A tryptophan on a loop of bovine sorting nexin-24 marked this binding site, between a hydrophobic helix and a stretch of charged residues. All structures and binding outcomes described here came from computational prediction, and none was measured.

Target sequence: MEVYIPSFRYEESDLERGYTVFKIEVLMNGRKHFVEKRYSEFHALHKKLKKCIKTPEIPSKHVRNWVPKVLEQRRQGLETYLQAVILENEELPKLFLDFLNVRHLPSLPKTESYGSFDETESEESSKLSHQPVLLFLRDPYVLPAASDFPNVVIEGVLHGIFYPHLQPR

Starting minibinder, 94 residues: SNAYFDKAMRAYEGLPIKQQKEFVNYAIRFSKRYIKILKKELKWADEDLKDPENDKEDLKDIREDKKMAKETIKRLKKLLKIAKKLKKELEAQQ

Predicted structure:
């Protein structure tokens, strides 16, 4: 089993605090599926796993989660966390498998995974294929529509907004 | 005093009109969305400051995050104003 976190998005709410949703890609037995989890769900998983296995460190909850680079660091840290749990455990706890929506040797129905897989993946992949520095953000409000648009202008705006005291090189 | 904005604006001026229109539309959408997000985060930070589970170090971090969010909103409002002005200039060239 291999896991990745290729992207994330911000979920807005009028009544409750907005949050970041991480899209987890799970590759198992030549099949791929996706699970969406927010940071608080990773933290809840971590608290439960600590009771049964030796766990890696989890990214801190006290980060500026509205800063693009901080969100990317969190995405990478959560990806590394999941990968380390898989690497360090020959037998994975049931609660970890449940978190990833994995059943013992399951064959997912093609109709269920087919529809969910195509809709989600194609929307994000086509917009970000030419921007490797910005791929990790995958939020349509951070990147322009697909074009030959020079990245230097976008990066200048992002750095000017979030890091105004740094000097460009 | 914002070297990155100055660099971005000089690069913008050298773009073909199609790419200038793409930038302007991006800047308006981006700034509006982030202003909305950060205003909500400021309201929630006020609630975090009242949470008795937050220790002295947590409260210090929350206050610094609020300060940075307010300063970021000011820069986003400036970007929005500039982008709206540039949009009007591009429309006048058509």
């Amino acid at each position: 089993m291999e896991v990745y976190i290729p992207s994330f998005r911000y979920e807005e709410s009028d009544l409750e605090r907005g949050y970041t949703v991480f899209k987890i890609e799970v590759l198992m037995n030549g099949r791929k599926h996706f699970v969406e989890k927010r940071y608080s769900e990773f933290h809840a998983l971590h608290k439960k796993l600590k009771k049964c296995i030796k766990t890696p460190e989890i990214p801190s909850k006290h980060v500026r989660n509205w800063v693009p680079k901080v969100l990317e660091q969190r995405r990478q840290g959560l990806e590394t966390y999941l990968q380390a749990v898989i690497l360090e455990n020959e037998e994975l706890p049931k609660l970890f498998l449940d978190f990833l929506n994995v059943r013992h040797l399951p064959s997912l129905p093609k109709t269920e995974s087919y529809g969910s897989f195509d809709e989600t993946e194609s929307e994000e992949s086509s917009k970000l294929s030419h921007q490797p520095v910005l791929l990790f953000l995958r939020d349509p409000y951070v990147l322009p529509a697909a074009s030959d648009f020079p990245n230097v202008v976008i990066e200048g705006v992002l750095h000017g907004i979030f890091y105004p005291h740094l000097q460009p090189r | 005093s914002n070297a990155y904005f100055d660099k971005a604006m000089r690069a913008y001026e050298g773009l073909p009109i199609k790419q200038q229109k793409e930038f302007v539309n991006y800047a308006i959408r981006f700034s509006k969305r982030y202003i909305k997000i950060l205003k909500k985060e400021l309201k929630w930070a006020d609630e975090d400051l009242k949470d008795p589970e937050n220790d002295k170090e947590d409260l210090k971090d929350i206050r610094e995050d609020k300060k940075m969010a307010k300063e970021t909103i000011k820069r986003l409002k400036k970007l929005l104003k500039i982008a709206k002005k540039l949009k009007k200039e591009l429309e006048a060239q058509q």

The binder's three helices gathered around the target's Val153, Val157, Ile161 and Phe162, with helices 2 and 3 continuing past the target's Trp66 toward Arg17 and His62. Each mutant was made from the best binder so far, the baseline, and compared with it.

K40N/L79T was predicted to be harmless, and the baseline stayed. On binder helix 2, Lys40 had formed a salt bridge with target Asp14 and a hydrogen bond to the Ser13 backbone, both of which asparagine gave up. On helix 3, Thr79 still rested against target Ile161. The lysine's polar contacts therefore seemed dispensable.

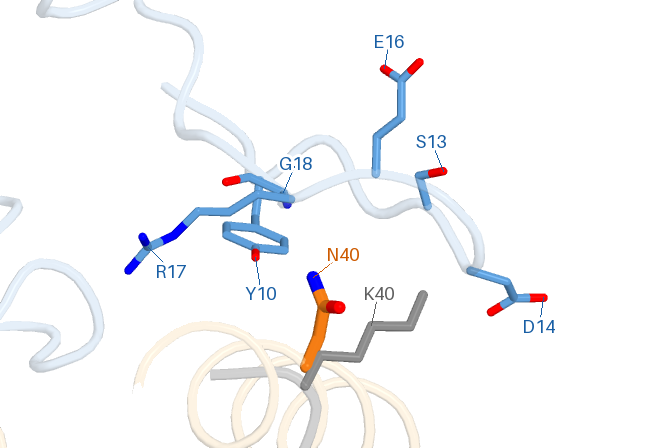
K40N, with the old side chain in gray, the new one in orange and target residues including Ser13, Asp14 and Arg17 in blue. The close-ups each come from a single predicted structure, whose polar contacts are dashed; the text follows the consensus of the predictions, so the two can differ.

Y26W/Y34F/W44Y was a slightly better predicted binder and became the baseline. These substitutions all lay on helix 2. Trp26 kept the hydrogen bond to the target's Val142 backbone and extended its larger ring to Val157 and Leu158. Phe34 added target Trp66 and Tyr141 to its contact with Phe162, while Tyr44 gained a hydrogen bond to the target's Arg17 backbone. Fuller hydrophobic burial may have helped, though no substitution could be credited alone.

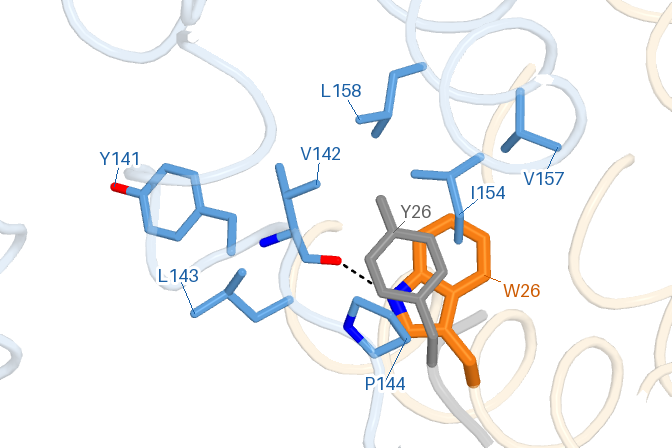
Y26W among target Val142, Leu143, Ile154, Val157 and Leu158.

F34Y/D65H was predicted to bind more weakly and was dropped. With its hydroxyl restored, binder residue 34 left target Trp66 and Tyr141, keeping only Phe162. On helix 3, His65 gained a hydrogen bond to target Trp66 but lacked the aspartate's salt bridge with Arg64. Either substitution could have been responsible.

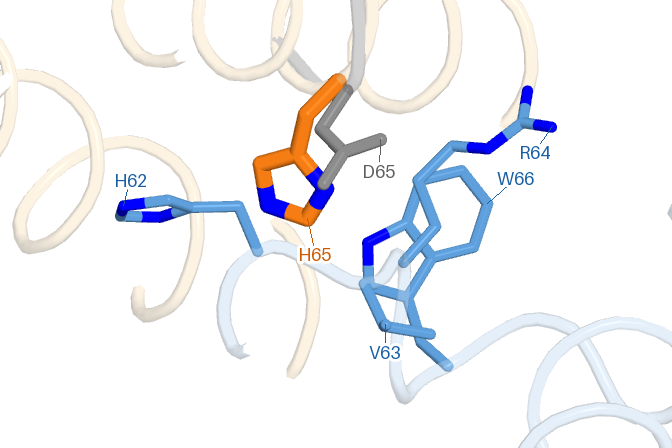
D65H beside target His62, Arg64 and Trp66.

N2T/T72W was expected to hurt and was not kept. Near the binder's amino terminus, Asn2 had hydrogen-bonded to the backbone of target Gly160, whereas threonine found no lasting partner. On helix 3, Trp72 reached beyond target Trp66 and Phe162 to Val67 and Pro68. Binder Trp26 also lost its hydrogen bond, so the added surface may not have repaid the lost backbone contacts.

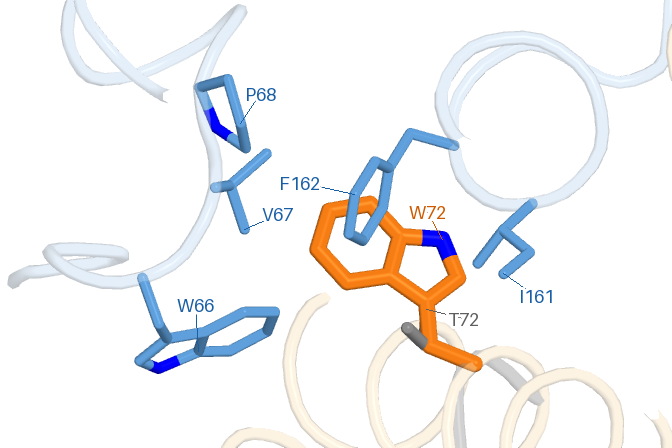
T72W with target Trp66, Val67, Pro68 and Phe162.

N54H/T72Y left predicted binding about the same, so the baseline stood. In the loop before binder helix 3, Asn54 had hydrogen-bonded to target His62, while histidine only grazed Val63. Tyr72 traded target Trp66 for Val67 and Pro68. Again, a ring at binder position 72 found new surface without the mutant coming out ahead.

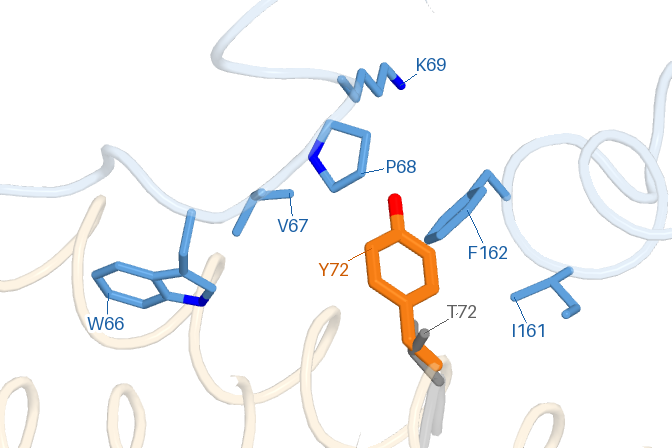
T72Y near target Trp66, Val67, Pro68 and Phe162.

D65N/M68E was predicted to bind slightly more tightly and was carried forward. On helix 3, Asn65 gave up the salt bridge with target Arg64 but lay against both Arg64 and Trp66. Glu68 kept the methionine's contact with target Arg64 and let go of Trp66. The pair moved a negative charge about one helical turn, perhaps still complementing the arginine, although no new salt bridge appeared.

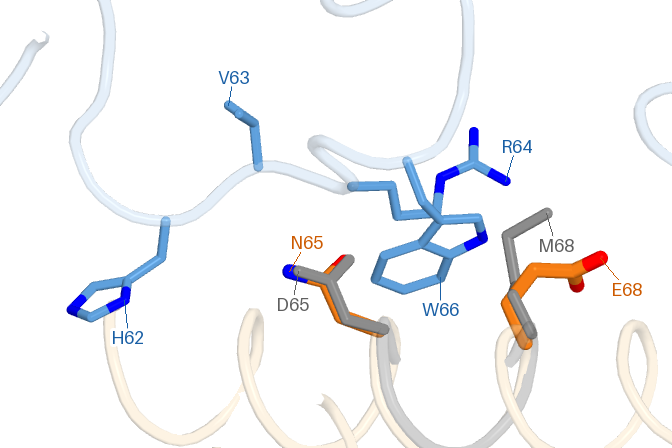
D65N/M68E alongside target Arg64 and Trp66.

K7M/F34M/E68M was expected to make little difference and was set aside. Binder position 7, on helix 1, stayed at the fringe of the interface. Met34 held target Phe162 and exchanged Phe136 and Leu137 for Tyr141, while Met68 regained target Trp66. A flexible nonpolar side chain thus seemed tolerable at position 34, at least in this company.

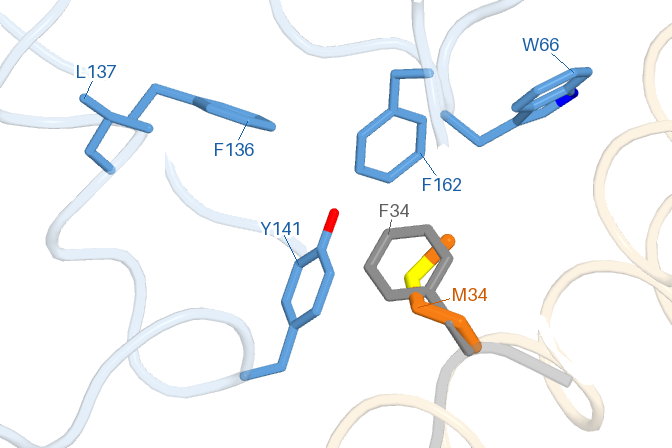
F34M among target Phe136, Leu137, Tyr141 and Phe162.

Q19K/N65H/R75K was a poorer predicted binder and was discarded. Lys19, on helix 2, gained a salt bridge with target Asp148, but His65 shifted from target Trp66 toward His62 and Val63. On helix 3, Arg75 had hydrogen-bonded to the target's Ile161 backbone and leaned on Pro164. Lysine, lacking the broad guanidinium group, did neither. These losses plausibly outweighed the new charge pair.

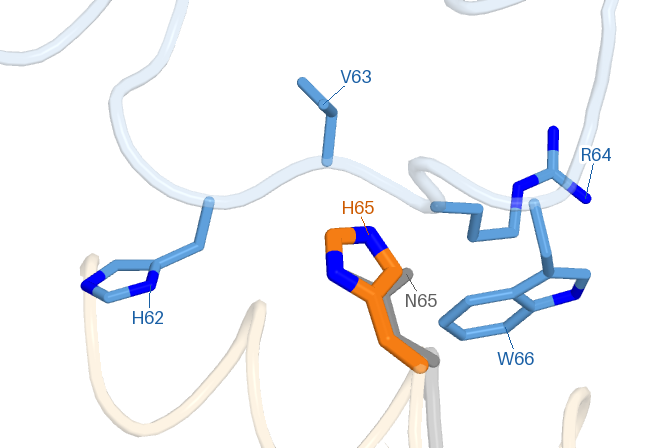
N65H next to target His62, Val63, Arg64 and Trp66.

Y4W was predicted to be neutral and was not adopted. On binder helix 1, tyrosine had lain against target His159, Gly160 and the tail around Pro168, hydrogen-bonding to the Gln167 backbone. Tryptophan covered the same patch, added Pro164 and bonded instead to the backbones of Tyr163 and Leu166. There was room for a larger ring but no apparent reward.

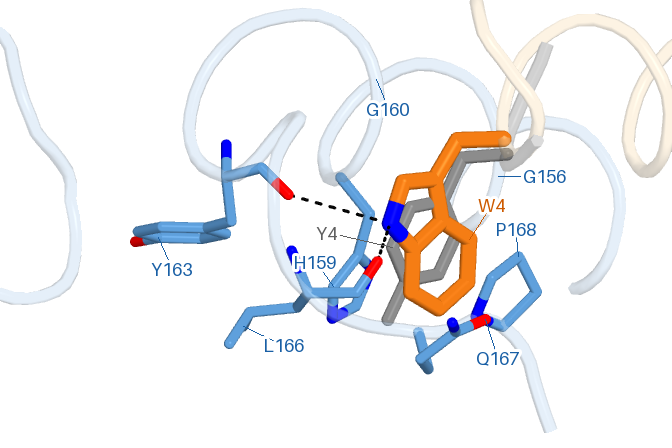
Y4W against target His159, Tyr163, Leu166 and Pro168.

F34Y/E68M was predicted to bind about as tightly as the baseline, which remained in place. Binder Tyr34 kept target Phe162 but left Phe136 and Leu137 for Trp66, to whose backbone it made a hydrogen bond. Met68 also reached target Trp66 while staying on Arg64. A hydroxyl is easier to bury when it has a partner, so this bond, or the methionine's extra contact, may have offset the lost packing.

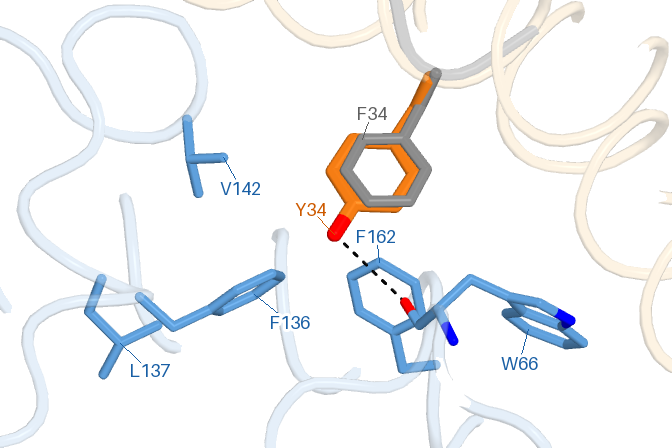
F34Y with target Trp66, Phe136, Leu137 and Phe162.

Y4H/L76A was expected to help slightly and became the baseline. His4 hydrogen-bonded to the backbones of target Tyr163 and Leu166, as tryptophan had, so those bonds alone hardly explained the gain. On helix 3, Ala76 largely withdrew from target Ile161, which binder Phe34 now reached. The smaller side chains may have let the helices settle differently, but their effects could not be separated.

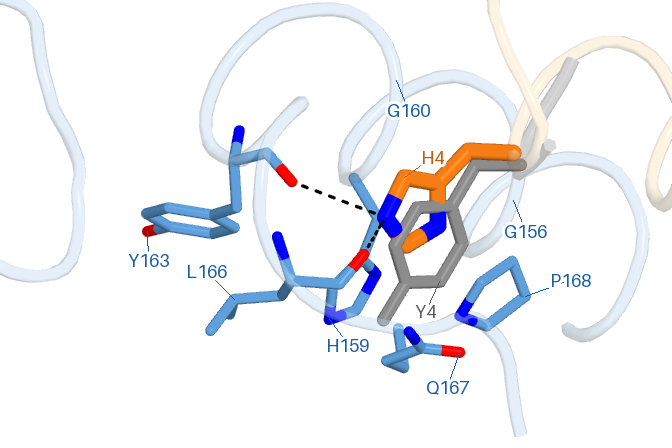
Y4H beside target His159, Gly160, Tyr163 and Leu166.

H4Y/I37M/E68M was predicted to be harmful and was dropped. Returning to tyrosine cost binder position 4 its hydrogen bonds to target Tyr163 and Leu166, along with its contact with Pro164. On helix 2, Met37 moved from the isoleucine's partners, target Tyr10 and Glu12, to Trp66 and Tyr141. Met68 touched only target Arg64, whereas glutamate in this baseline also reached Trp66. Losing the histidine's bonds was one plausible cause, although three simultaneous substitutions left the matter open.

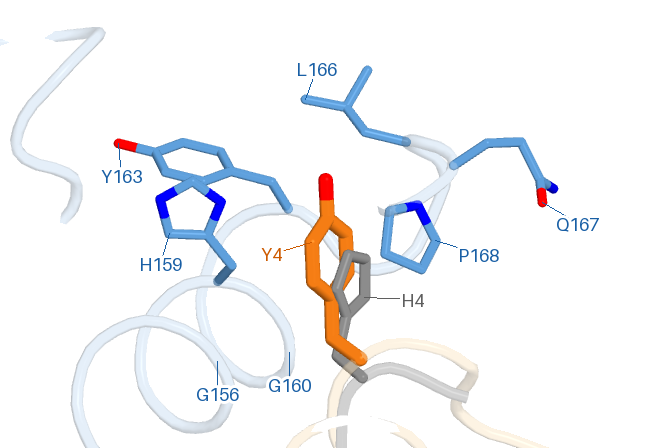
H4Y near target His159, Tyr163, Leu166 and Pro168.

I37M alone was a slightly better predicted binder and was carried forward. Isoleucine had rested on target Tyr10 and Glu12, while methionine merely brushed Tyr10 and Trp66, and binder Phe30 lost contact with target Phe162. The contacts did not explain the gain. The result did suggest that the preceding mutant had suffered from H4Y, E68M or the combination, more than from Met37 itself.

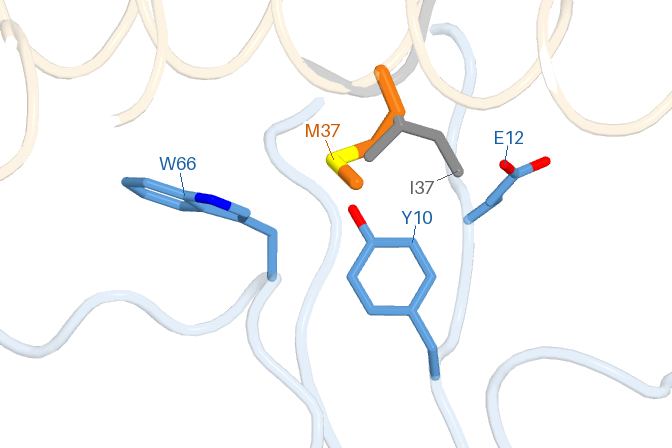
I37M with target Tyr10, Glu12 and Trp66.

N54Y/R75F was predicted to bind far more weakly and was discarded. In the binder's loop, Tyr54 replaced the hydrogen bond to target His62 with a contact to Val63. Phe75 sat against target Gly160 and Ile161, but lost Pro164 and could not donate a hydrogen bond to the Ile161 backbone. Since N54H/T72Y had shed the His62 bond without a predicted penalty, and both mutants lacking Arg75 fell behind, the arginine seemed the likelier cause. It was never replaced on its own, however.

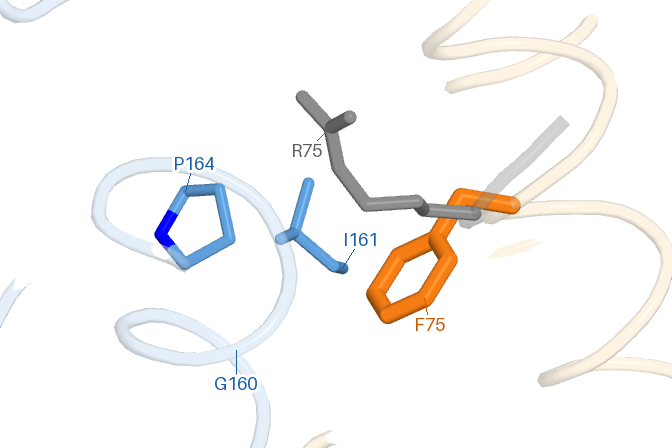
R75F against target Gly160, Ile161 and Pro164.

F34Y by itself was expected to hurt, and the baseline stood. Binder Phe34 had touched target Trp66, Ile161 and Phe162, whereas tyrosine retained only Phe162 and made no hydrogen bond to the target. An unpaired hydroxyl probably suited this nonpolar cluster poorly. That reading also fitted the weaker predicted binding of F34Y/D65H and the neutral outcome of F34Y/E68M, in which the tyrosine had found a partner.

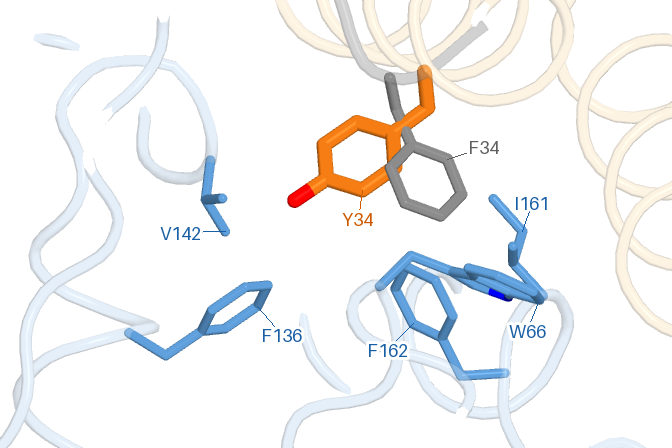
F34Y among target Trp66, Ile161 and Phe162.

The best design overall was the I37M mutant, which differed from the start by Y4H/Y26W/Y34F/I37M/W44Y/D65N/M68E/L76A. Each accepted step had been slight, yet together they gave a far better predicted binder than the starting one, with an interface modelled at moderate confidence.

Final sequence: SNAHFDKAMRAYEGLPIKQQKEFVNWAIRFSKRFIKMLKKELKYADEDLKDPENDKEDLKDIRENKKEAKETIKRAKKLLKIAKKLKKELEAQQ

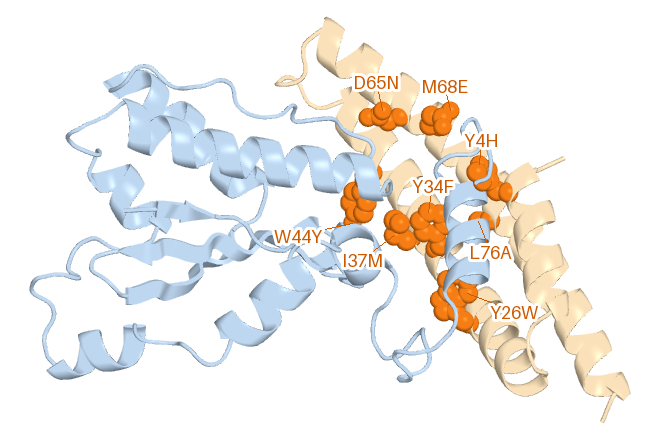
The final complex, with the target in pale blue, the binder in pale orange and the side chains that differ from the start as orange spheres.

Taken together, the predictions favored a binder that covered the target's hydrophobic helix, from Val153 to Phe162, with aromatic side chains: Phe5, Phe23, Trp26, Phe30 and Phe34. The evidence was most direct at binder position 34, which preferred a nonpolar side chain between target Trp66 and Phe162. Around this core, the favored designs hydrogen-bonded to the target's backbone through Asn2, His4, Tyr44 and Arg75, though the support for each came from combined substitutions. Methionine was slightly preferred at binder position 37, Asn65 and Glu68 were favored as a pair beside target Arg64, and Ala76 came in together with His4. Salt bridges from binder Arg33 to target Glu12, and from binder Glu41 and Asp48 to target Arg17, were present at both start and finish but went untested. The predictions argued against an unpaired hydroxyl at binder position 34 and, less directly, against replacing Arg75 or Asn2 or placing histidine at 65, while large rings at 72 brought no evident benefit.